Binder mutations at the surface of GreA

The starting design is a 70-residue minibinder that sets two helices and their connecting loop against strands and neighboring loops of its target, the transcription elongation factor GreA. All structures and effects described here come from a predictive model rather than from measurement, and real binding may differ.

Target sequence: MDLSQPVLVTQEGLQRLKHDLEETRRRRGEVAERLREASQPGDIEDNPEYEQAKEELGRVDDRLYELEEMIGRAQIIEENHKPVAGPGSTLEVEDADGEITVYQLVGGVEADPTTGKISLDSPIGRALVGTRKGDQVTVEVPAGTVELEVKAVH

Starting binder sequence: SARALYRILMKKFKEVAHDHVEKNGGQIAPNLQQYLKLKHEYKMAPASEKMKIALQMRDTLLKIIAEVNQ

In silico complex, binder last:
Amino acid sequence: MDLSQPVLVTQEGLQRLKHDLEETRRRRGEVAERLREASQPGDIEDNPEYEQAKEELGRVDDRLYELEEMIGRAQIIEENHKPVAGPGSTLEVEDADGEITVYQLVGGVEADPTTGKISLDSPIGRALVGTRKGDQVTVEVPAGTVELEVKAVH
Amino acid sequence: SARALYRILMKKFKEVAHDHVEKNGGQIAPNLQQYLKLKHEYKMAPASEKMKIALQMRDTLLKIIAEVNQ
Repeated sequence: MDLSQPVLVTQEGLQRLKHDLEETRRRRGEVAERLREASQPGDIEDNPEYEQAKEELGRVDDRLYELEEMIGRAQIIEENHKPVAGPGSTLEVEDADGEITVYQLVGGVEADPTTGKISLDSPIGRALVGTRKGDQVTVEVPAGTVELEVKAVH
Repeated sequence: SARALYRILMKKFKEVAHDHVEKNGGQIAPNLQQYLKLKHEYKMAPASEKMKIALQMRDTLLKIIAEVNQ
């Protein structure tokens, strides 16, 4: 992950990152206690519990560093209520089969395509930026071509 | 059948999705999030699991409809 760039998040996404940080801090405390308990007999040679706790602490500390960097670089994107799709916009789109779906344009850290939160940097996200109600877009994705009609921008 | 139920649900979803987004300030509110997630799971699931997922979609859609009608 390139951490030199701003981390674009909604207000909701920032709260989720902060929650994750709290959870990871709690996990660190648990792992640190396990590590202390595993070392108390005085002999850590050939001690699988100690080695497992040490390894887990390293992963937890890496995650803490990541979360702290993301939160420290966070730039809030407000919801875009303009008629032209941009960061934070919610769009209703219709595919070629006539099925409606709803997308929200978000930064990469909030992206979850299964719940409609698509990255501004994804093929569909890039194609939807700048569109308006009534626009039709064709998007090339690894699985082929996706055709969408923008039915609403919020 | 699961396919028939899915088609009925998506037709009804098309009728209410706009109003639900508008009523929630232009946001994908939790029940809409859940419906979109279940739709994705339905499309990826093997045929043996599709009816179970479609029934969950129905339950979630009923909540969406209720929220639109409040």

Along the binder's first helix, F13 and V21 rest on the target's I100 and V102, while Y6, K14, H18 and E22 make polar contacts with the target's E99, E94, E92 and H154, respectively. The binder's loop hydrogen bonds to the target through G26 and Q27 and tucks I28 against it. The second helix runs past the target's T114 and T115 and offers K39 and K43 to the target's E99. Throughout, residues numbered above 70 are the target's, and all others named are the binder's.

The first design carries V21H/Q33Y and is predicted to bind much more weakly than the start. V21 originally lies against the target's V102 and H154, and Q33 against T115. The mutant has no reliable placement on the target, so its contacts cannot be read. A larger, more polar histidine may fit badly where valine sat, but this pair does not separate the two mutations.

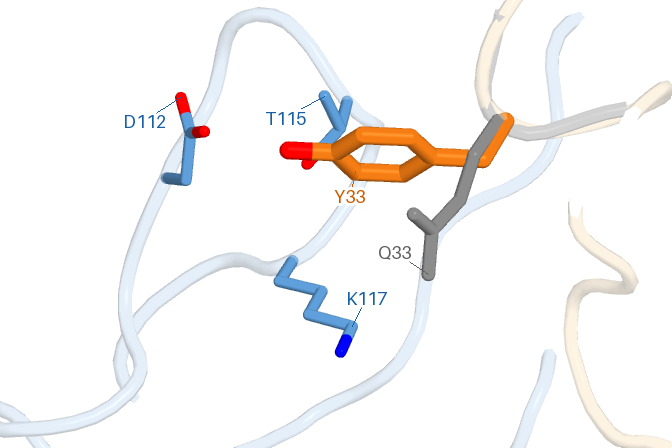
Q33Y overlaid on the earlier pose near target D112, T115 and K117, with the old side chain gray, the new one orange and target residues blue. The close-ups each come from a single predicted structure, whose polar contacts are dashed; only those that persist from model to model count as bonds in the text.

Q33Y alone also makes a far poorer predicted binder than the start. With tyrosine replacing the glutamine that leans on the target's T115, the binding mode is again uncertain. This second-helix mutation is therefore enough for a large loss, which leaves the effect of V21H unknown.

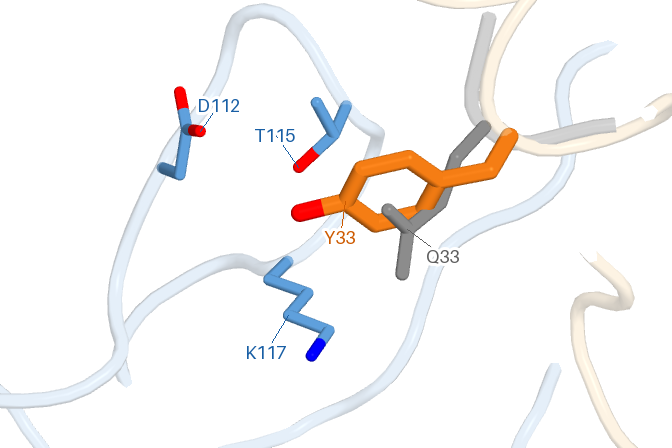
Q33Y beside target D112, T115 and K117.

With L32I, computed binding goes down sharply. L32, in the second helix, contacts the target's V102, and the isoleucine version cannot be placed with confidence. The two side chains are equal in size, but isoleucine branches closer to the backbone and is less at home in a helix, so shape may matter here as much as hydrophobicity.

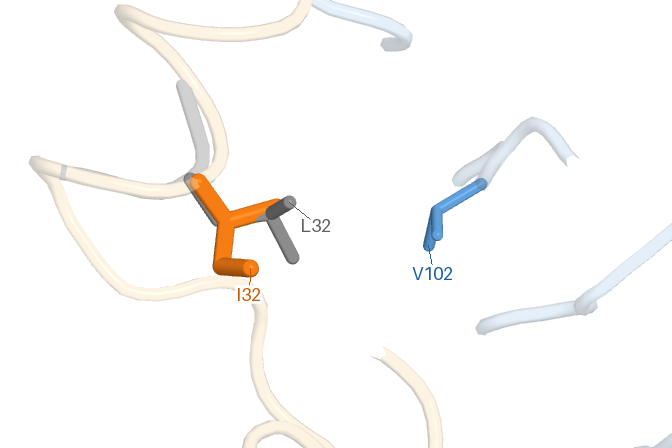
L32I superimposed on the earlier pose, next to target V102.

The loop mutations G25N/G26T are predicted to diminish binding greatly. G25 only grazes the target's E79 and H81, while the backbone of G26 hydrogen bonds to T90. No dependable complex emerges for the mutant. Glycine allows backbone angles that other residues resist, and the loop may need that freedom at one or both positions.

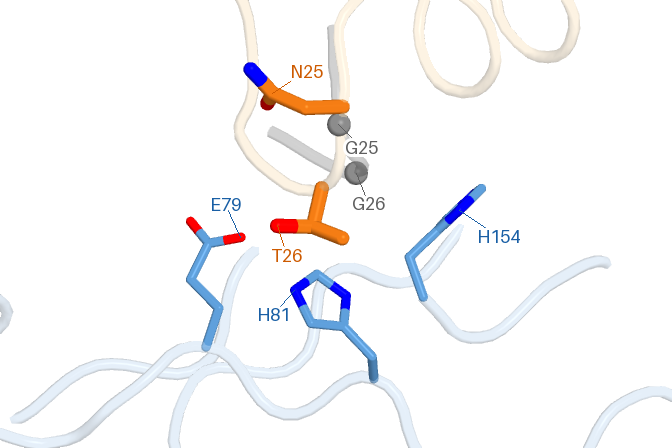
G25N/G26T laid over the earlier pose, with target E79, H81 and H154.

Y6I/I28Y decreases predicted affinity by a wide margin. In the start, Y6 hydrogen bonds to the target's E99, and I28 nestles among V102, Y103, Q104 and G116. Isoleucine at position 6 has no hydroxyl to offer, and tyrosine could crowd the site at 28. Either might explain why the variant finds no clear seat.

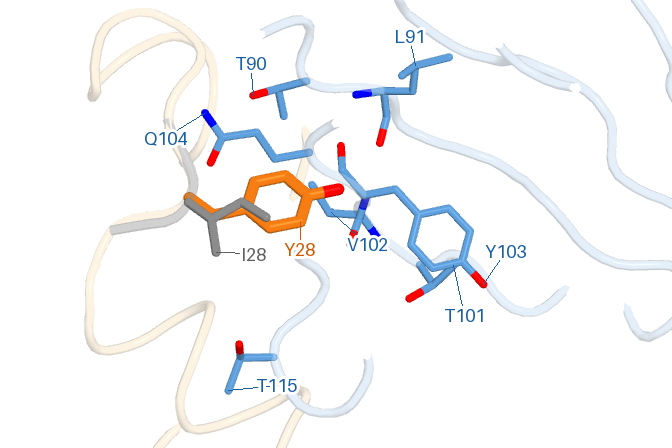
I28Y overlaid on the earlier pose, among target residues including V102, Y103 and Q104.

The V21A design is predicted to bind far more weakly. Valine reaches from the first helix to the target's V102 and H154, whereas the alanine variant has no well-defined position on the target. Since alanine is an excellent helix former, lost nonpolar contact is a likelier cause than a disturbed helix.

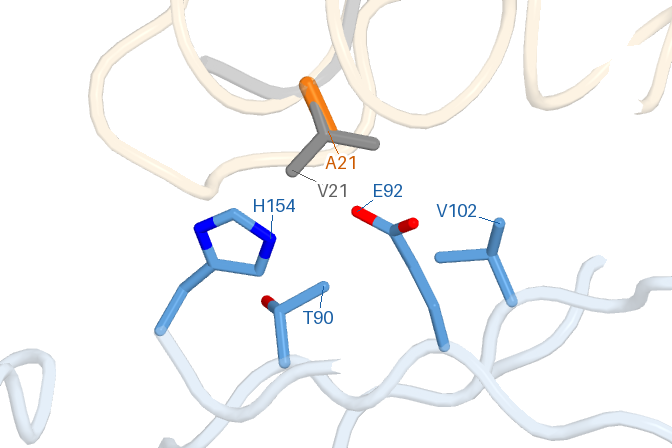
V21A placed on the earlier pose, with target T90, E92, V102 and H154.

K14L gives a poorer predicted binder. This first-helix lysine does two jobs, pairing its charge with the target's E94 and lying against I100. Leucine keeps the I100 contact but cannot form the salt bridge. Nearby, H18 gains a hydrogen bond to the target's H154, while F13 loses its contact with I100 and V21 its contact with V102. The salt bridge may thus help hold the whole helix in position.

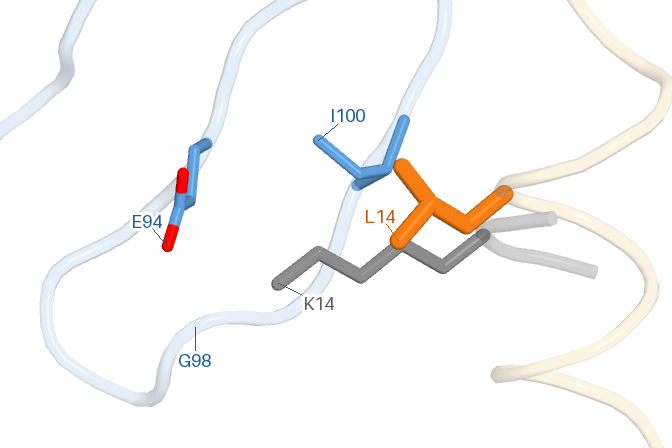
K14L with target E94, G98 and I100.

Predicted affinity decreases steeply with K39F. From the second helix, K39 forms a salt bridge with the target's E99 and a hydrogen bond to the backbone of I100. A phenyl ring can supply neither, and the mutant's docking is unresolved. This spot appears to call for a positively charged hydrogen bond donor.

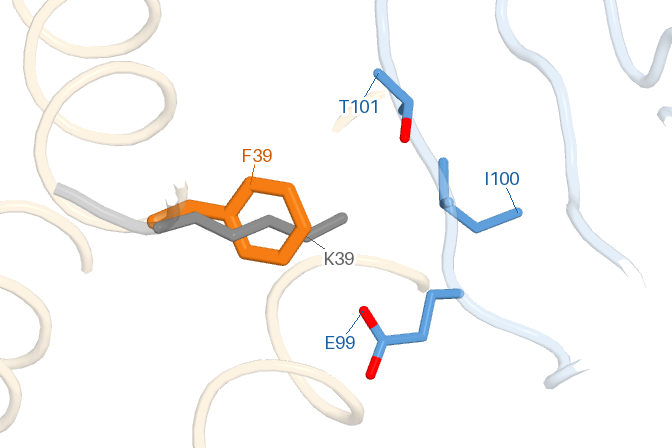
K39F near target E99, I100 and T101.

K39R is predicted to boost binding. Arginine keeps the salt bridge with the target's E99, although the hydrogen bond to the I100 backbone is absent in this model. Its broad guanidinium group may pair with the carboxylate more favorably than lysine's amine does, but no added contact accounts for the gain. K39R is carried forward, making this the best design so far.

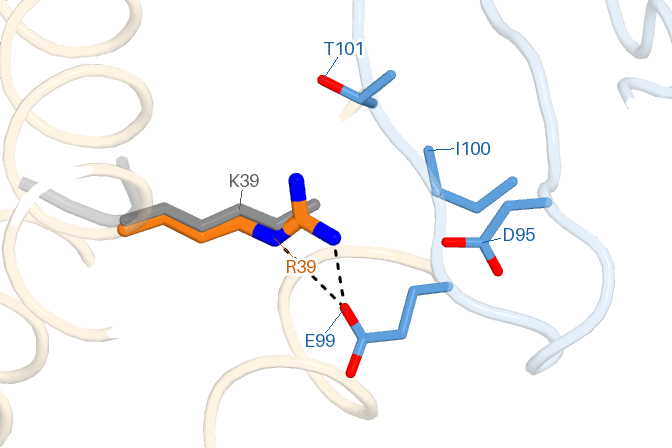
K39R near target D95, E99, I100 and T101.

When Q27K is added to that design, computed binding goes down. The loop glutamine hydrogen bonds to the target's E79, and lysine makes a salt bridge with it instead. Meanwhile V21 loses a contact with the target's T90 that it has in the K39R design. A charge pair is not automatically an upgrade: charged groups are costly to pull out of water, and the neutral amide may simply fit this loop better.

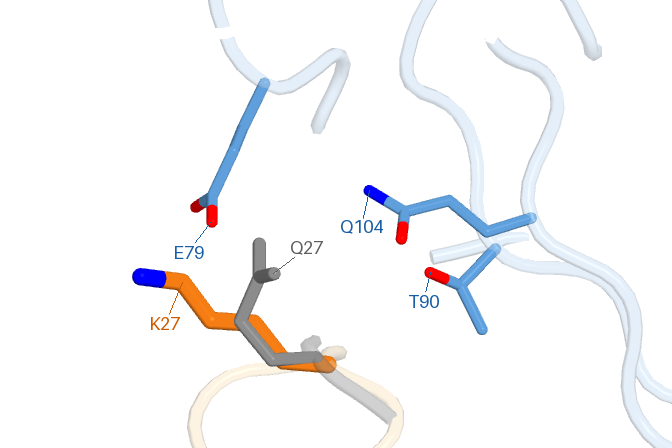
Q27K alongside target E79, T90 and Q104.

Q33W is predicted to bind more weakly than the best design so far. Tryptophan still rests on the target's T115, but Q27 loses its hydrogen bond to E79, I28 its contact with Q104, and V21 its contact with T90. The ring may nudge the binder's loop out of position. Tryptophan is bigger than tyrosine yet costs less, albeit in a design with R39, so bulk alone does not explain position 33.

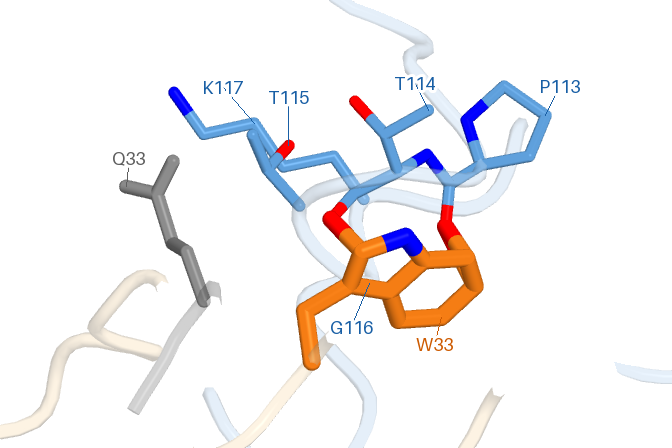
Q33W against the target stretch from P113 to K117.

With L9N/M10A, predicted affinity increases. Position 9 has no lasting contact with the target as either residue. M10 only brushes the target's E99 and I100 in the preceding best design, and alanine just brushes E99. The clearer changes lie elsewhere: K14 gains a hydrogen bond to the backbone of the target's G98, and R39 settles against E99 and bonds to the I100 backbone, though Y6 no longer packs against E99, nor V21 against T90. Removing methionine may make room for the charged side chains, but neither mutation is tested alone. Both join K39R in the best design so far.

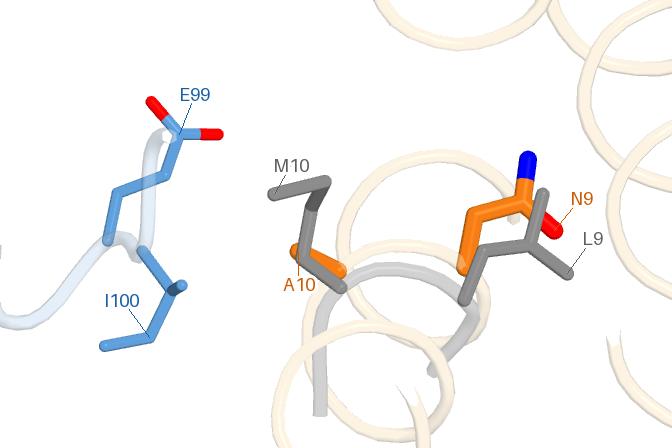
L9N/M10A with target E99 and I100.

Q27I/Q33L is predicted to diminish binding. Isoleucine cannot keep glutamine's hydrogen bond to the target's E79 and hardly reaches E79 or T90. Leucine at 33 maintains contact with T115, but I28 loses its hold on the target's Q104 and G116, and L36 comes away from T115. As with Q27K and Q33W, losing the glutamine's bond to E79 accompanies looser packing elsewhere, although either mutation could be responsible here.

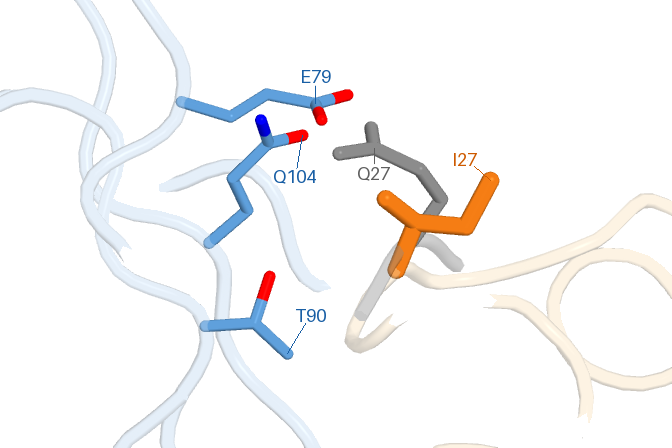
Q27I near target E79, T90 and Q104.

The K14Y/A17G design is a much poorer predicted binder. K14 now engages the target's E94, G98 and I100, while A17 is only lightly in touch with I100. Tyrosine removes the positive charge, and glycine tends to destabilize a helix. Both are plausible causes, and without a trustworthy structure of the complex neither can be examined further.

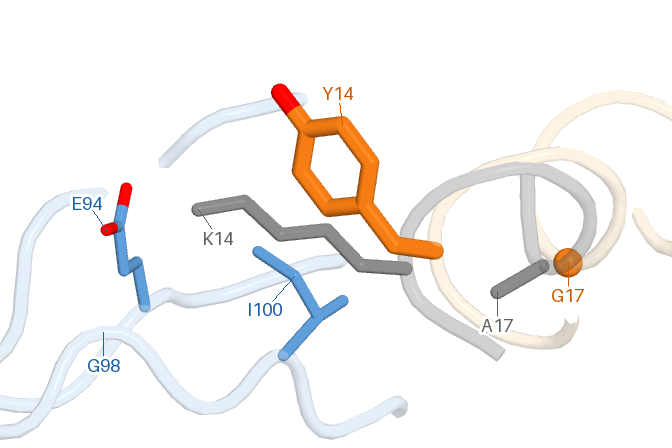
K14Y/A17G beside target E94, G98 and I100.

Computed binding goes down a long way with K37S/K43E. K37 bonds to the target's T114 backbone to backbone, which serine could in principle also do. K43 forms a salt bridge with the target's E99, so glutamate there would bring two negative charges together. The charge reversal is the more obvious suspect, but it is not isolated, and the mutant's orientation is uncertain.

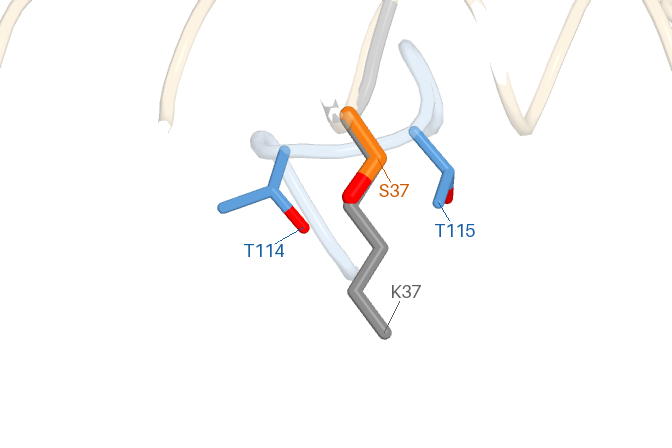
K37S superimposed on the earlier pose, by target T114 and T115.

F13I/H18R is predicted to bind far more weakly. The F13 ring covers the target's I100, whereas isoleucine makes no consistent contact. At 18, arginine replaces histidine's hydrogen bond to the target's E92 with a salt bridge, bonds to the K151 backbone and lies against A152, but it also comes close to the positive K133. V21 shifts from the target's V102 to T90. The new polar contacts apparently cannot make up for lost hydrophobic packing, charge repulsion, or both.

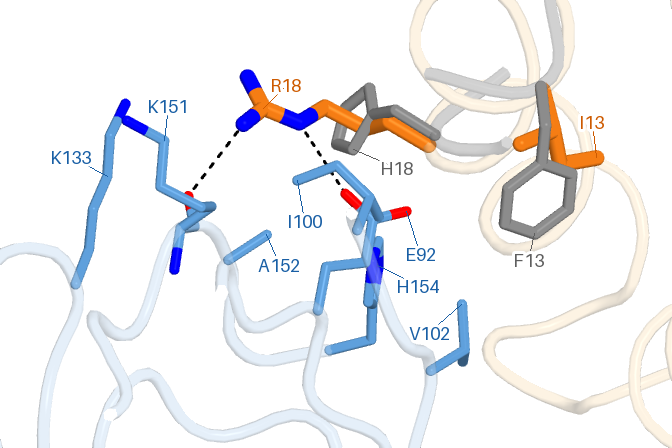
F13I/H18R among target residues including E92, I100, K133, K151 and A152.

I8A yields a better predicted binder. Neither isoleucine nor alanine at this first-helix position stays in contact with the target, so the interface does not explain the result. Alanine's preference for helices could help the binder hold its shape. The mutation is kept in the best design so far, alongside L9N/M10A/K39R.

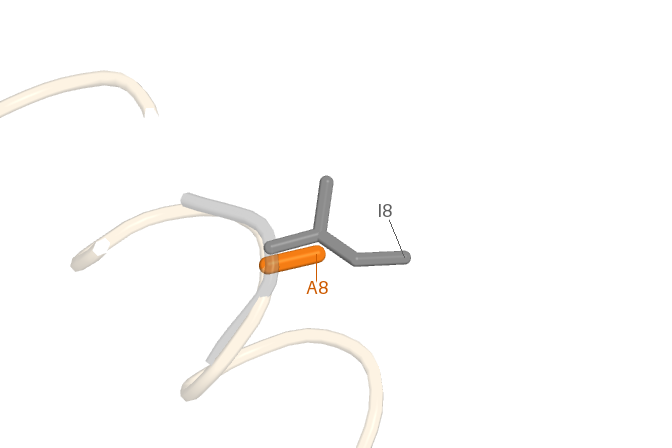
I8A, with no target residue near enough to be shown.

For K14E/I28V, predicted affinity decreases greatly. Glutamate puts a negative charge where lysine pairs with the target's E94, and valine shortens the side chain that fits among V102, Y103, Q104 and G116. The variant has no convincing bound arrangement. A role for the charge reversal would agree with the earlier changes at 14, but the separate cost of I28V is unknown.

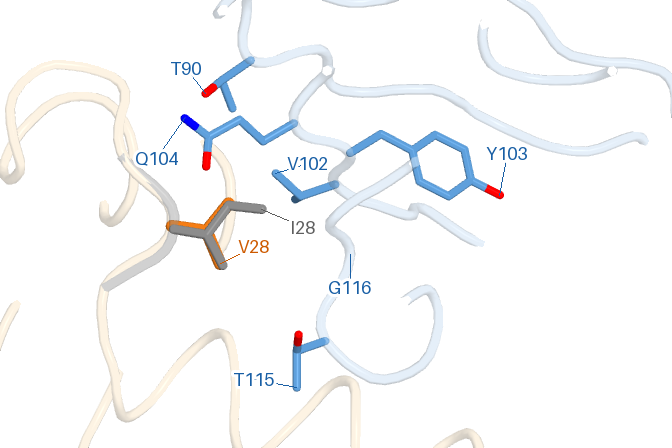
I28V laid over the earlier pose, with target residues including V102, Y103, Q104 and G116.

L36K is predicted to diminish binding severely. L36 sits on the second helix against the target's T115, and with lysine there the binder cannot be reliably positioned. Positive charge suits nearby positions 39 and 43, which have E99 as a partner. At 36 it probably ends up partly buried with nothing to balance it.

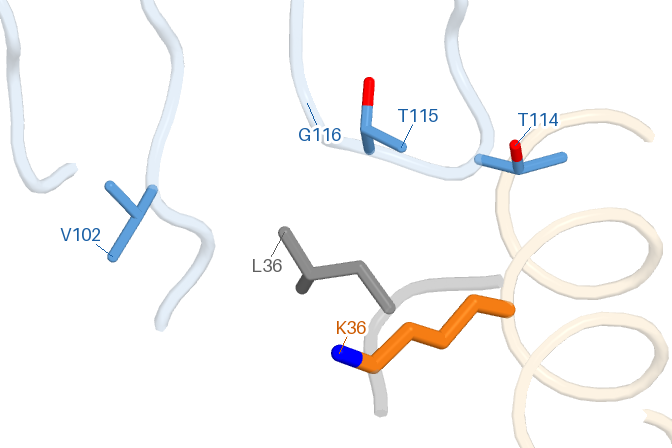
L36K overlaid on the earlier pose, near target V102, T114, T115 and G116.

The best design overall carries I8A/L9N/M10A/K39R. It is predicted to bind far more tightly than the start, and its interface is modelled with confidence. In it, R39 lies against the target's E99, forms a salt bridge with it, and hydrogen bonds to T101 and the I100 backbone.

Final binder sequence: SARALYRANAKKFKEVAHDHVEKNGGQIAPNLQQYLKLRHEYKMAPASEKMKIALQMRDTLLKIIAEVNQ

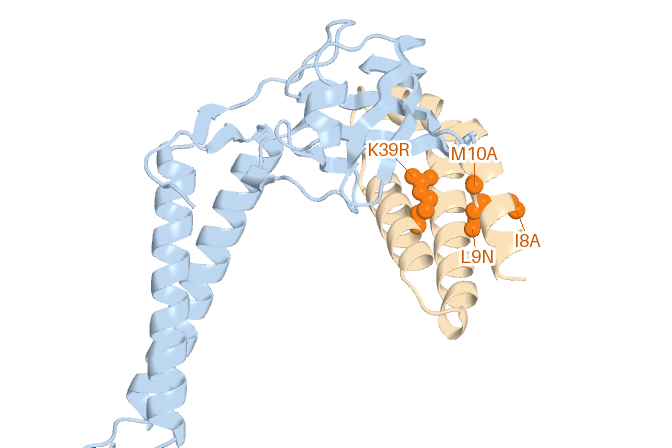
The whole final complex, with GreA pale blue, the binder pale orange and the side chains that differ from the start as orange spheres.

The predictions favor a binder that covers the target's I100, V102 and T115 with closely fitting hydrophobic side chains: F13, V21, I28, L32 and L36. Single mutations support this most directly at 21, 32 and 36, where shrinking, rebranching or charging the side chain, respectively, is very costly. Around that patch, they favor positive residues facing the target's glutamates, with lysine at 14 for E94, and arginine at 39 and lysine at 43 for E99. Y6 and H18 add hydrogen bonds to E99 and E92. The preferred loop keeps its glycines and a glutamine at 27 for E79, and glutamine also does best among the residues tried at 33.

The changes to avoid, on these predictions, are removing the positive charge at 14 or 39, placing an aromatic ring at 33, and adding a salt bridge at the expense of neighboring packing. The evidence for 6, 13, 18, 25, 26, 28 and 43 comes only from paired mutations and is less certain. At positions 8 to 10, which make little or no contact with GreA, the predictions favor alanine, asparagine and alanine over the larger hydrophobic residues of the start.